# An antibody Fv against a DUF4224 domain-containing protein

The surface in question is a mostly helical stretch, rich in arginine, on a DUF4224 domain-containing protein from Rhodobacterales. The binder is an antibody Fv. All structures and outcomes here are model predictions, untested by experiment.

Target sequence: MQMTKTHNELQNLAMRERAMAVSEREWKHRLRGYGYAIKDTSEGRVLTSIRNNTELCPLPGLLA

Starting Fv: VH: EVQLQQSGPELVKPGASVKMSCKASGYTFTDDAINWVKQSHGKSLEWIGRIHPEKGKAFYNQKFKGKATLTVDKSSRTAHMELRSLTSADSALYFCVRYEYESGSIESYWGQGTTVTVSS VL: DILLTQSPAILSVSPGERVSFSCRASQSVGLNLHWYQQRTNGSPRLVIKYVDELDSGIPSRFSGSGSGTDFTLSINSVESEDIADYYCQQDGSEVITFGGGTKLEIK

A model of the two together, with the target as the first chain:
């Protein structure tokens, strides 16, 4: 059981799931299964926790 | 409105191959993968794999590698599954499934199933 | 592969009774645990998604709960139209897996 993940681990997970997804909608679905969502901010995309709506890490701007 | 129409029942001999189809309508075919599921004995469900329609790239459950081959024809919005080297263990109901991911949620759309019966 | 174990194999209850279906995963699936209903001669139909979210058109007597590896589908007052097989399914890994199913019968 993993209790805490680093920014690097979270970014790698998000990128891996994006590569397996056909679309952004599928990507968001896959991330929801981990308890995560994506928010768009003026500074770029961030991964957030659905449970408490907190920002977990920035996401690379090259994710499409 | 979304429909996955599968080809009709197949009665085949051991050792042969069979190719079944799943024709999609009511949505943009390249938006979502087509998944295939085997239902044995009217009960056990096993995911076979999925195929991404845009590039035709398939991902397989390791249990079905060498048994199943997934392809798509984008012009006819049809996915195909071929099963080779058939045995009685391959007799089952086979579904195609589209999972739709709207607003971070999921919906599923299932075909009616194709029955494959392998008999000598 | 993540093994999903459903219990019991058969639930036999009277109309109006509460019933619960169990699904246990061999490792965590997070929130990617869904429940399907399959009536005789029908295709599977999504009932509960993401552990506890009711799919559109599903009666409110259906509910889901659980987390990690232990999940429950409940019907708080069973009706005759609920006679079906019920399956849990996970898509929290690259390989999608289903439970072995639980048959609901009405006495």
């Amino acid at each position: 059981m993993q209790m805490t993940k680093t920014h690097n681990e979270l970014q790698n997970l998000a990128m891996r799931e994006r590569a397996m997804a056909v679309s952004e909608r599928e990507w968001k679905h896959r991330l929801r299964g981990y308890g995560y969502a994506i928010k768009d901010t003026s500074e770029g995309r961030v991964l957030t926790s659905i449970r408490n709506n907190t920002e977990l890490c920035p996401l690379p701007g090259l994710l499409a | 409105e979304v429909q996955l129409q599968q080809s009709g029942p197949e009665l085949v001999k051991p050792g042969a191959s069979v190719k079944m189809s799943c024709k999609a309508s009511g949505y943009t075919f390249t938006d979502d993968a087509i998944n295939w599921v085997k239902q044995s004995h009217g009960k056990s469900l096993e995911w076979i794999g999925r195929i991404h329609p845009e590039k035709g790239k398939a991902f397989y459950n390791q249990k079905f590698k060498g048994k199943a081959t997934l392809t798509v024809d984008k012009s006819s919005r049809t996915a195909h599954m071929e099963l080779r080297s058939l045995t009685s263990a391959d007799s089952a109901l086979y579904f195609c499934v589209r999972y739709e991911y709207e607003s971070g949620s999921i919906e599923s759309y299932w075909g009616q199933g194709t029955t494959v019966t392998v008999s000598s | 592969d993540i093994l999903l174990t459903q219990s019991p194999a058969i639930l036999s209850v009277s109309p109006g009774e509460r019933v619960s279906f169990s699904c246990r995963a061999s490792q965590s699936v997070g929130l990617n645990l869904h429940w399907y209903q399959q009536r005789t001669n029908g295709s599977p139909r999504l009932v509960i998604k993401y552990v506890d979210e009711l799919d559109s058109g599903i009666p409110s007597r259906f509910s889901g709960s659980g987390s990690g590896t232990d999940f429950t589908l409940s019907i708080n007052s069973v009706e005759s139209e609920d006679i079906a097989d019920y399956y849990c399914q996970q898509d929290g890994s690259e390989v999608i897996t289903f439970g072995g199913g639980t048959k609901l019968e009405i006495k």

Numbering runs sequentially along each chain. Binder residues are marked heavy-chain or light-chain, and each variant is built on the current lead, the best design so far. The starting Fv has no reliable modelled placement on the target, so its residues have no assignable contacts.

## Light-chain CDR1 and the CDR3 loops

Q: After light-chain L31G+D91N, which removes a CDR1 side chain and a CDR3 charge, does predicted binding go down?

A: No, it stays about level. The Fv remains unplaced, and the starting design stays the lead.

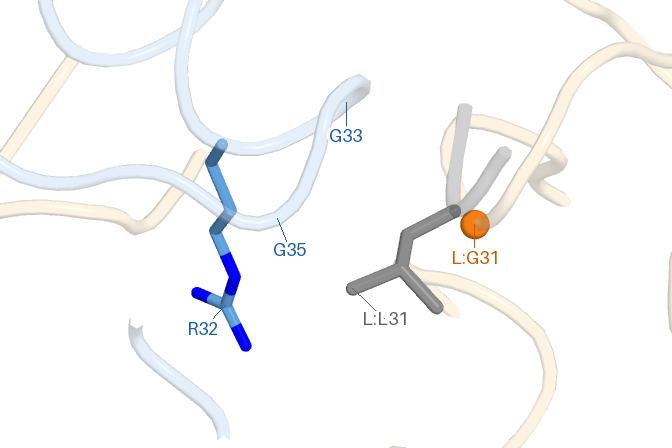
Light-chain L31G near target Arg32, Gly33 and Gly35, with the old side chain gray, the new one orange and target residues blue. The close-ups each come from a single predicted structure, whose polar contacts are dashed; only those that persist from model to model count as bonds in the text.

Q: How would you describe the impact of heavy-chain Y101F with light-chain L31Y+E94D?

A: Negligible, most likely. Dropping a hydroxyl, adding a ring and shortening an acid yield no dependable pose.

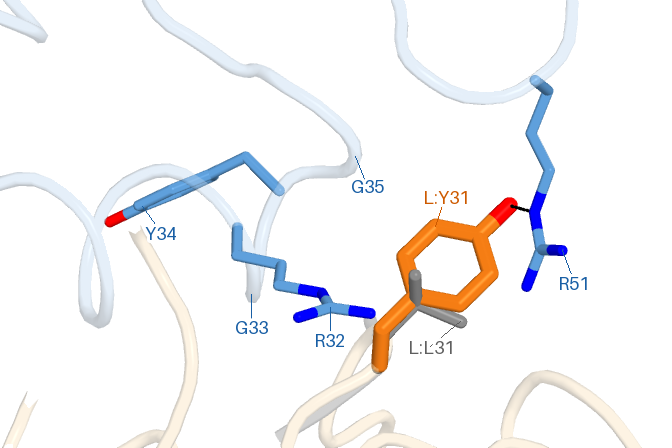
Light-chain L31Y near target Arg32, Gly33, Tyr34, Gly35 and Arg51.

Q: Is heavy-chain T30I+Y101R, in CDR1 and CDR3, predicted to bind more strongly than the current lead?

A: No, more weakly. Another positive charge may suit this basic surface poorly, but there are no trustworthy contacts to confirm it.

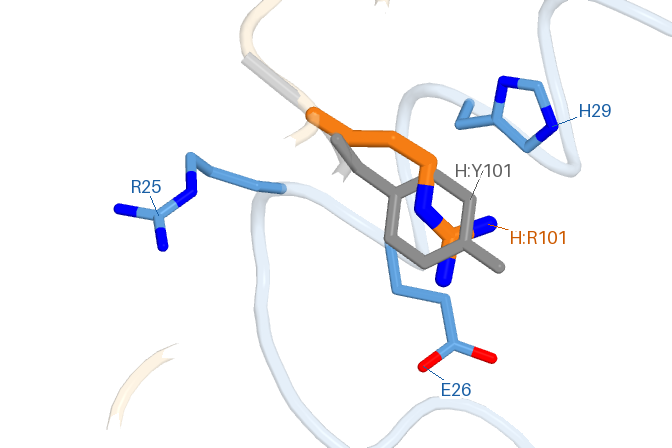
Heavy-chain Y101R near target Arg25, Glu26 and His29.

Q: What happens with light-chain N32M+I96K, which puts a flexible nonpolar side chain in CDR1 and a charge in CDR3?

A: Predicted binding is roughly unchanged, and the placement stays uncertain.

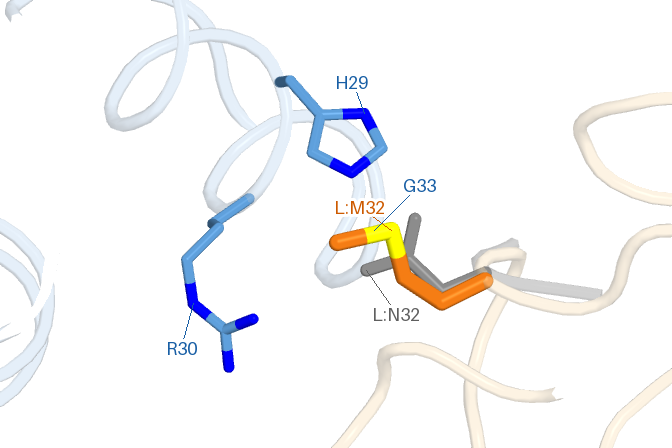
Light-chain N32M near target His29, Arg30 and Gly33.

Q: What does light-chain G30A, one added methyl group in CDR1, do to binding?

A: Nothing notable in the model, which still finds no clear pose.

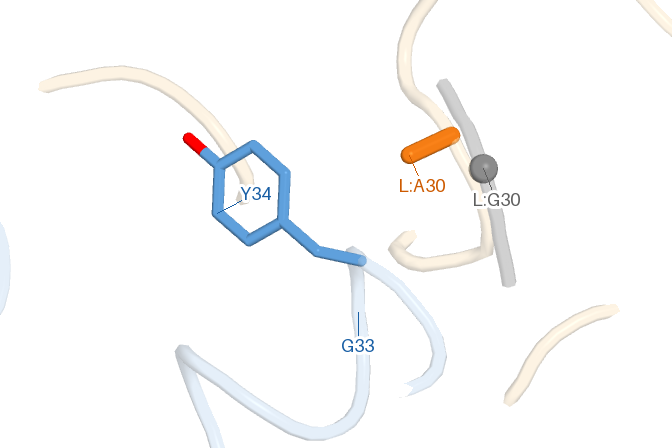
Light-chain G30A near target Gly33 and Tyr34.

## Heavy-chain CDR3 and the light-chain loops

Q: Does predicted binding fall after heavy-chain E102M+S105A, which makes CDR3 less polar?

A: No, it holds about level, again without a settled interface.

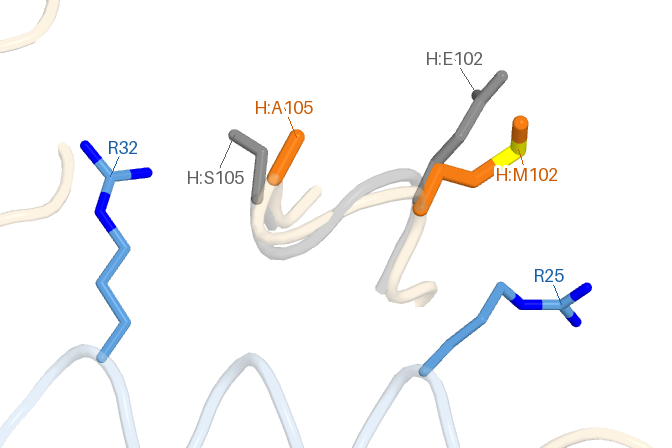
Heavy-chain E102M+S105A near target Arg25 and Arg32.

Q: What is the impact of light-chain L31I, which moves a side-chain branch nearer the backbone?

A: Probably negligible. Like glycine and tyrosine at this position, isoleucine leaves the Fv unplaced.

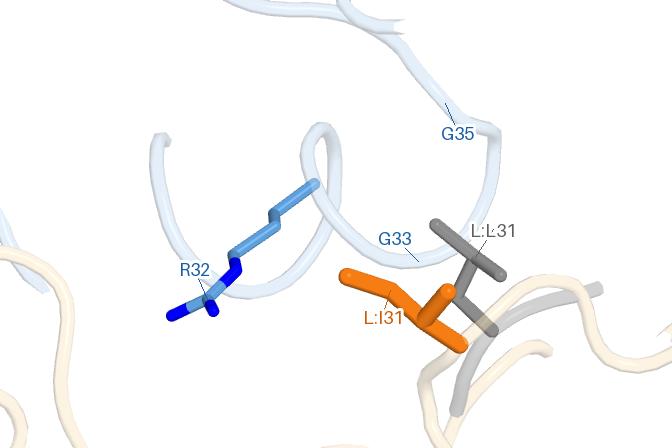
Light-chain L31I near target Arg32, Gly33 and Gly35.

Q: Is heavy-chain Y101I with light-chain E94K a stronger binder than the current lead?

A: No, it is predicted to be weaker. The lost ring or the reversed charge could be responsible, and without a pose neither can be singled out.

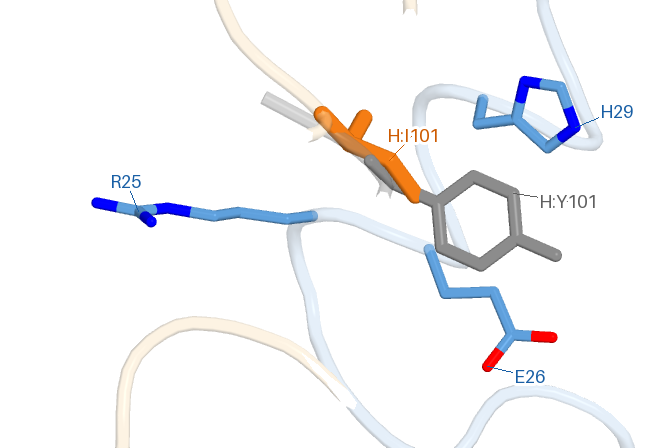
Heavy-chain Y101I near target Arg25, Glu26 and His29.

Q: What happens if we combine heavy-chain Y101N+G104T with light-chain Y50W in CDR2?

A: Predicted binding gets weaker, with no contacts to explain why. Every variant so far that removes the ring at heavy-chain 101 fares worse, though each carries other mutations too.

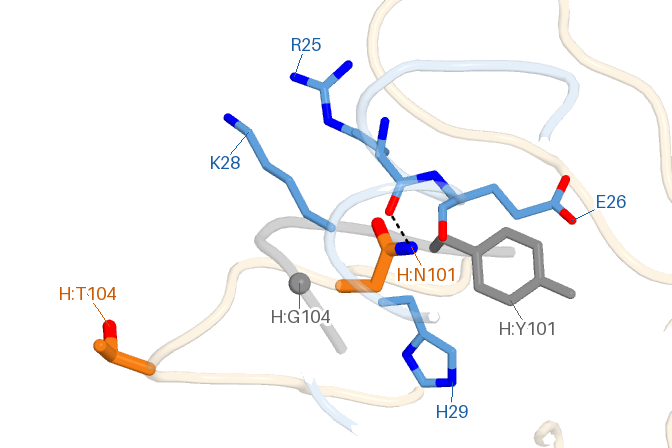
Heavy-chain Y101N+G104T near target Arg25, Glu26, Lys28 and His29.

Q: What does light-chain N32F, an aromatic ring in place of a small CDR1 amide, do to binding?

A: It greatly strengthens predicted binding, and this variant becomes the lead. The Fv now has a defined pose, with light-chain Phe32 resting against target Arg30, Gly33 and Tyr34. Glycine has no side chain, so it probably leaves a flat patch for the ring to cover. The earlier variant with methionine here gave no such gain, suggesting that shape matters as well as hydrophobicity.

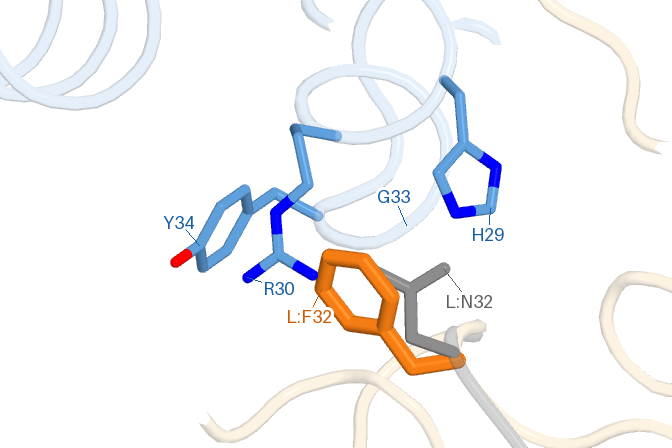
Light-chain N32F near target His29, Arg30, Gly33 and Tyr34.

Q: Heavy-chain Tyr101 lies against target Arg25, Glu26 and His29, with a backbone hydrogen bond to Arg25. Light-chain Asp91 hydrogen-bonds to His29, and both it and light-chain Gly92 make backbone hydrogen bonds with Arg30. Does predicted binding drop after heavy-chain Y101F with light-chain D91R+G92N?

A: Yes, sharply, and the pose moves. Heavy-chain Phe101 keeps the old contacts, but light-chain Asn92 has no lasting ones. Light-chain Arg91 trades its hydrogen bonds for a salt bridge with target Glu26 and sits close to Arg30. Lost bonds and charge repulsion are the likely costs.

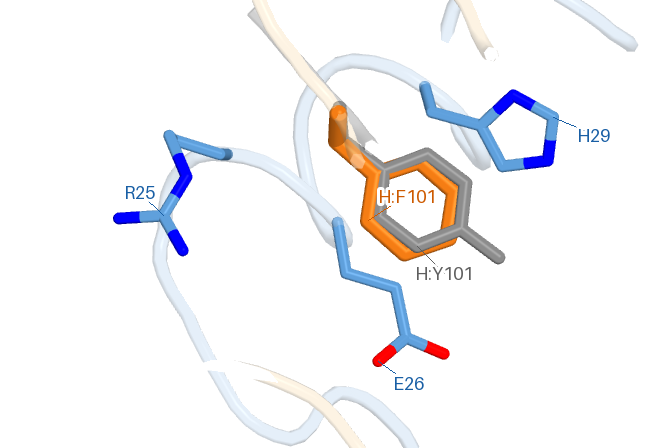
Heavy-chain Y101F near target Arg25, Glu26 and His29.

## The CDR2 loops and their neighbours

Q: Heavy-chain His52 touches target Val22, and light-chain Gly92 has only its backbone bond with Arg30. How would you describe the impact of heavy-chain H52Y with light-chain G92F?

A: Positive, most likely, and both mutations join the lead. Heavy-chain Tyr52 keeps Val22 and adds a hydrogen bond to Glu26. Light-chain Phe92 keeps the Arg30 bond and adds packing against Tyr34. Each seems to extend the interface without sacrificing a contact, but their shares cannot be separated.

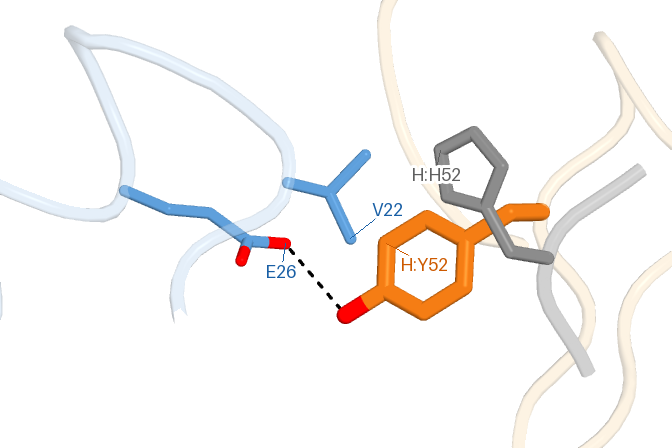
Heavy-chain H52Y near target Val22 and Glu26.

Q: Heavy-chain Glu102 grazes target Arg25, while light-chain Tyr50 hydrogen-bonds to His29 and packs against His29 and Arg32. Does heavy-chain E102R with light-chain Y50R bind more strongly than the current lead?

A: No, it is predicted to be far weaker and loses its defined pose. Both new arginines replace residues next to target arginines, so repulsion is plausible, as is the loss of the tyrosine's contacts.

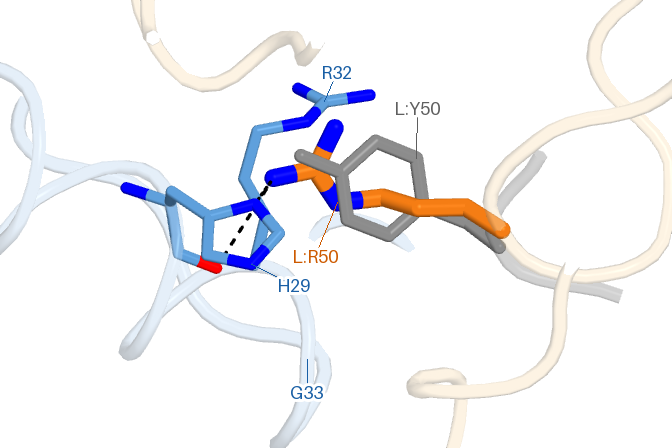
Light-chain Y50R near target His29, Arg32 and Gly33.

Q: Light-chain Asp91 still bonds with target His29 and Arg30. What happens if we make light-chain D91N alone?

A: Predicted binding gets much weaker, and the placement becomes unreliable. Asparagine is nearly the same size, so the negative charge or its pair of acceptor oxygens probably matters. This mutation passed unnoticed in the first variant, perhaps because there was no established interface to lose.

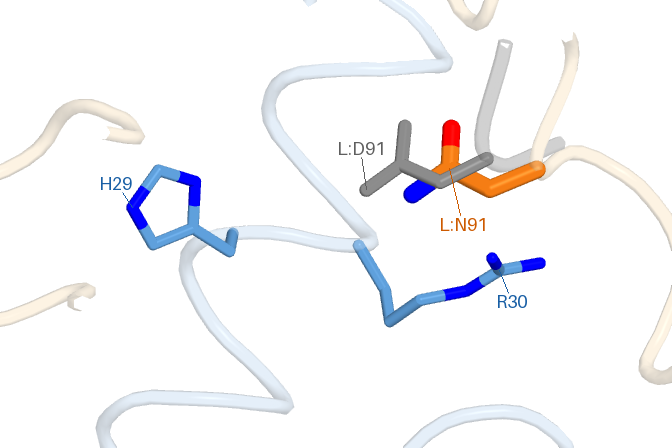
Light-chain D91N near target His29 and Arg30.

## Heavy-chain CDR3 and the surrounding loops

Q: Heavy-chain Tyr101 covers target Arg25, Glu26 and His29. Light-chain Leu31 touches Gly33 and bonds to it backbone to backbone, while light-chain Phe32 meets Arg30, Gly33 and Tyr34. What does heavy-chain Y101D with light-chain L31M+F32I do?

A: It greatly weakens predicted binding, leaving no credible pose. Removing two packing rings is the likely cause, though the three mutations are not tested separately.

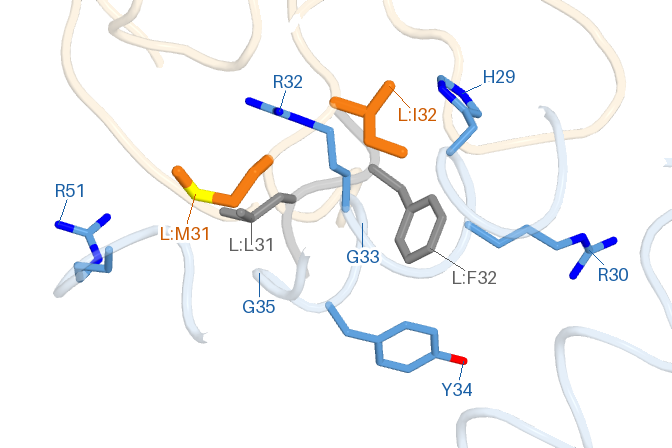
Light-chain L31M+F32I near target Arg30, Gly33 and Tyr34.

Q: Heavy-chain Glu100 has no persistent contact, heavy-chain Tyr101 packs as before, and light-chain Gly30 brushes target Gly33. Does predicted binding go down after heavy-chain E100D+Y101F with light-chain G30A?

A: No, it goes up, and all three mutations enter the lead. Heavy-chain Asp100 forms a salt bridge with target Arg25, and heavy-chain Phe101 preserves the packing. Light-chain Ala30 lightly touches Gly33 and Tyr34, and light-chain Tyr50 now reaches Gly33. The shorter acid may place its charge better, although heavy-chain Arg98 also ends up near the like-charged Arg25. No variant isolates the source of the gain.

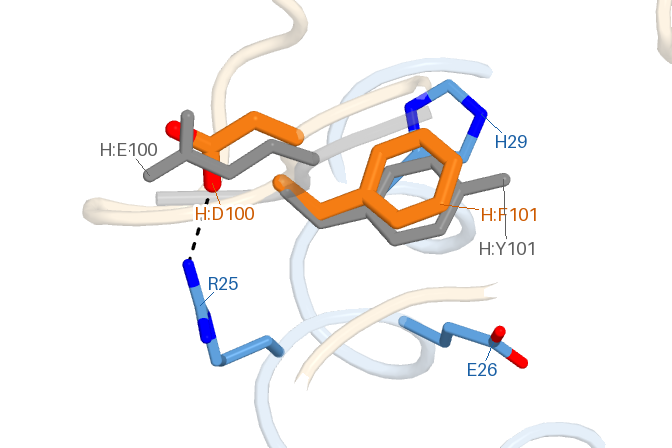
Heavy-chain E100D+Y101F near target Arg25, Glu26 and His29.

Q: Heavy-chain Tyr52 packs against target Val22 and Glu26 and hydrogen-bonds to Glu26. Heavy-chain Arg98 lies near Arg25, and heavy-chain Phe101 covers Arg25, Glu26 and His29. What is the impact of heavy-chain Y52D+R98S+F101Y?

A: Negative, most likely. Heavy-chain Asp52 keeps only Val22, heavy-chain Ser98 makes no regular contact, and heavy-chain Tyr101 packs as phenylalanine did. Losing the tyrosine's hold on Glu26 may outweigh both the relieved repulsion and a new salt bridge from heavy-chain Arg50 to Glu26.

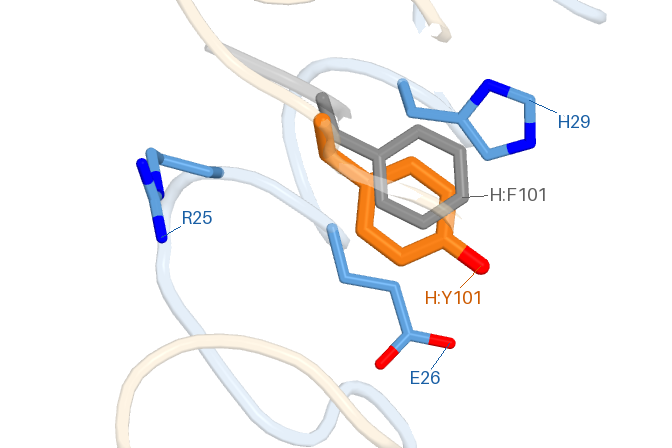
Heavy-chain F101Y near target Arg25, Glu26 and His29.

## The whole interface

The best design carries heavy-chain H52Y+E100D+Y101F and light-chain G30A+N32F+G92F. Its interface is confidently modelled, and its predicted binding is far better than that of the start.

Final Fv: VH: EVQLQQSGPELVKPGASVKMSCKASGYTFTDDAINWVKQSHGKSLEWIGRIYPEKGKAFYNQKFKGKATLTVDKSSRTAHMELRSLTSADSALYFCVRYDFESGSIESYWGQGTTVTVSS VL: DILLTQSPAILSVSPGERVSFSCRASQSVALFLHWYQQRTNGSPRLVIKYVDELDSGIPSRFSGSGSGTDFTLSINSVESEDIADYYCQQDFSEVITFGGGTKLEIK

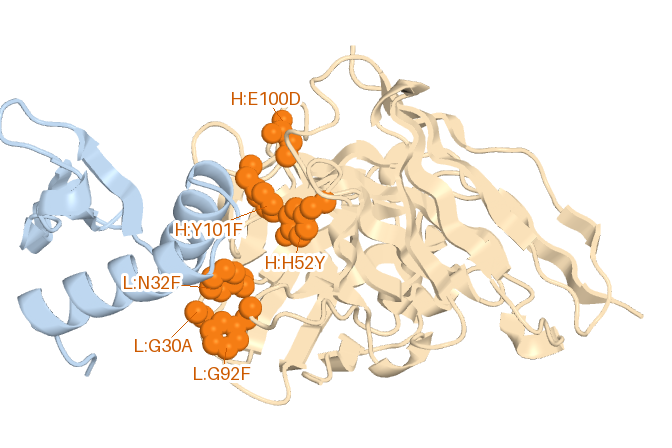
The final complex, with the target pale blue, the binder pale orange and side chains that differ from the start as orange spheres.

The predictions favor aromatic rings along the target helix. The clearest case is phenylalanine at light-chain 32, over target Arg30, Gly33 and Tyr34. Supporting it are light-chain Phe92 against Tyr34, light-chain Tyr50 at His29 and Arg32, and heavy-chain Tyr52 at Val22 and Glu26. At heavy-chain 101, either phenylalanine or tyrosine covers Arg25, Glu26 and His29.

They also favor acids facing the target's basic residues, with the firmest evidence for light-chain Asp91 at His29 and Arg30. Heavy-chain Asp31, Asp32, Asp100 and Glu102 form salt bridges with target Arg25, and light-chain Glu53 pairs with Arg32.

The predictions argue against neutralizing light-chain Asp91 and, less directly, against replacing the packing rings with non-aromatic side chains or adding positive charge beside target Arg25, Arg30 or Arg32.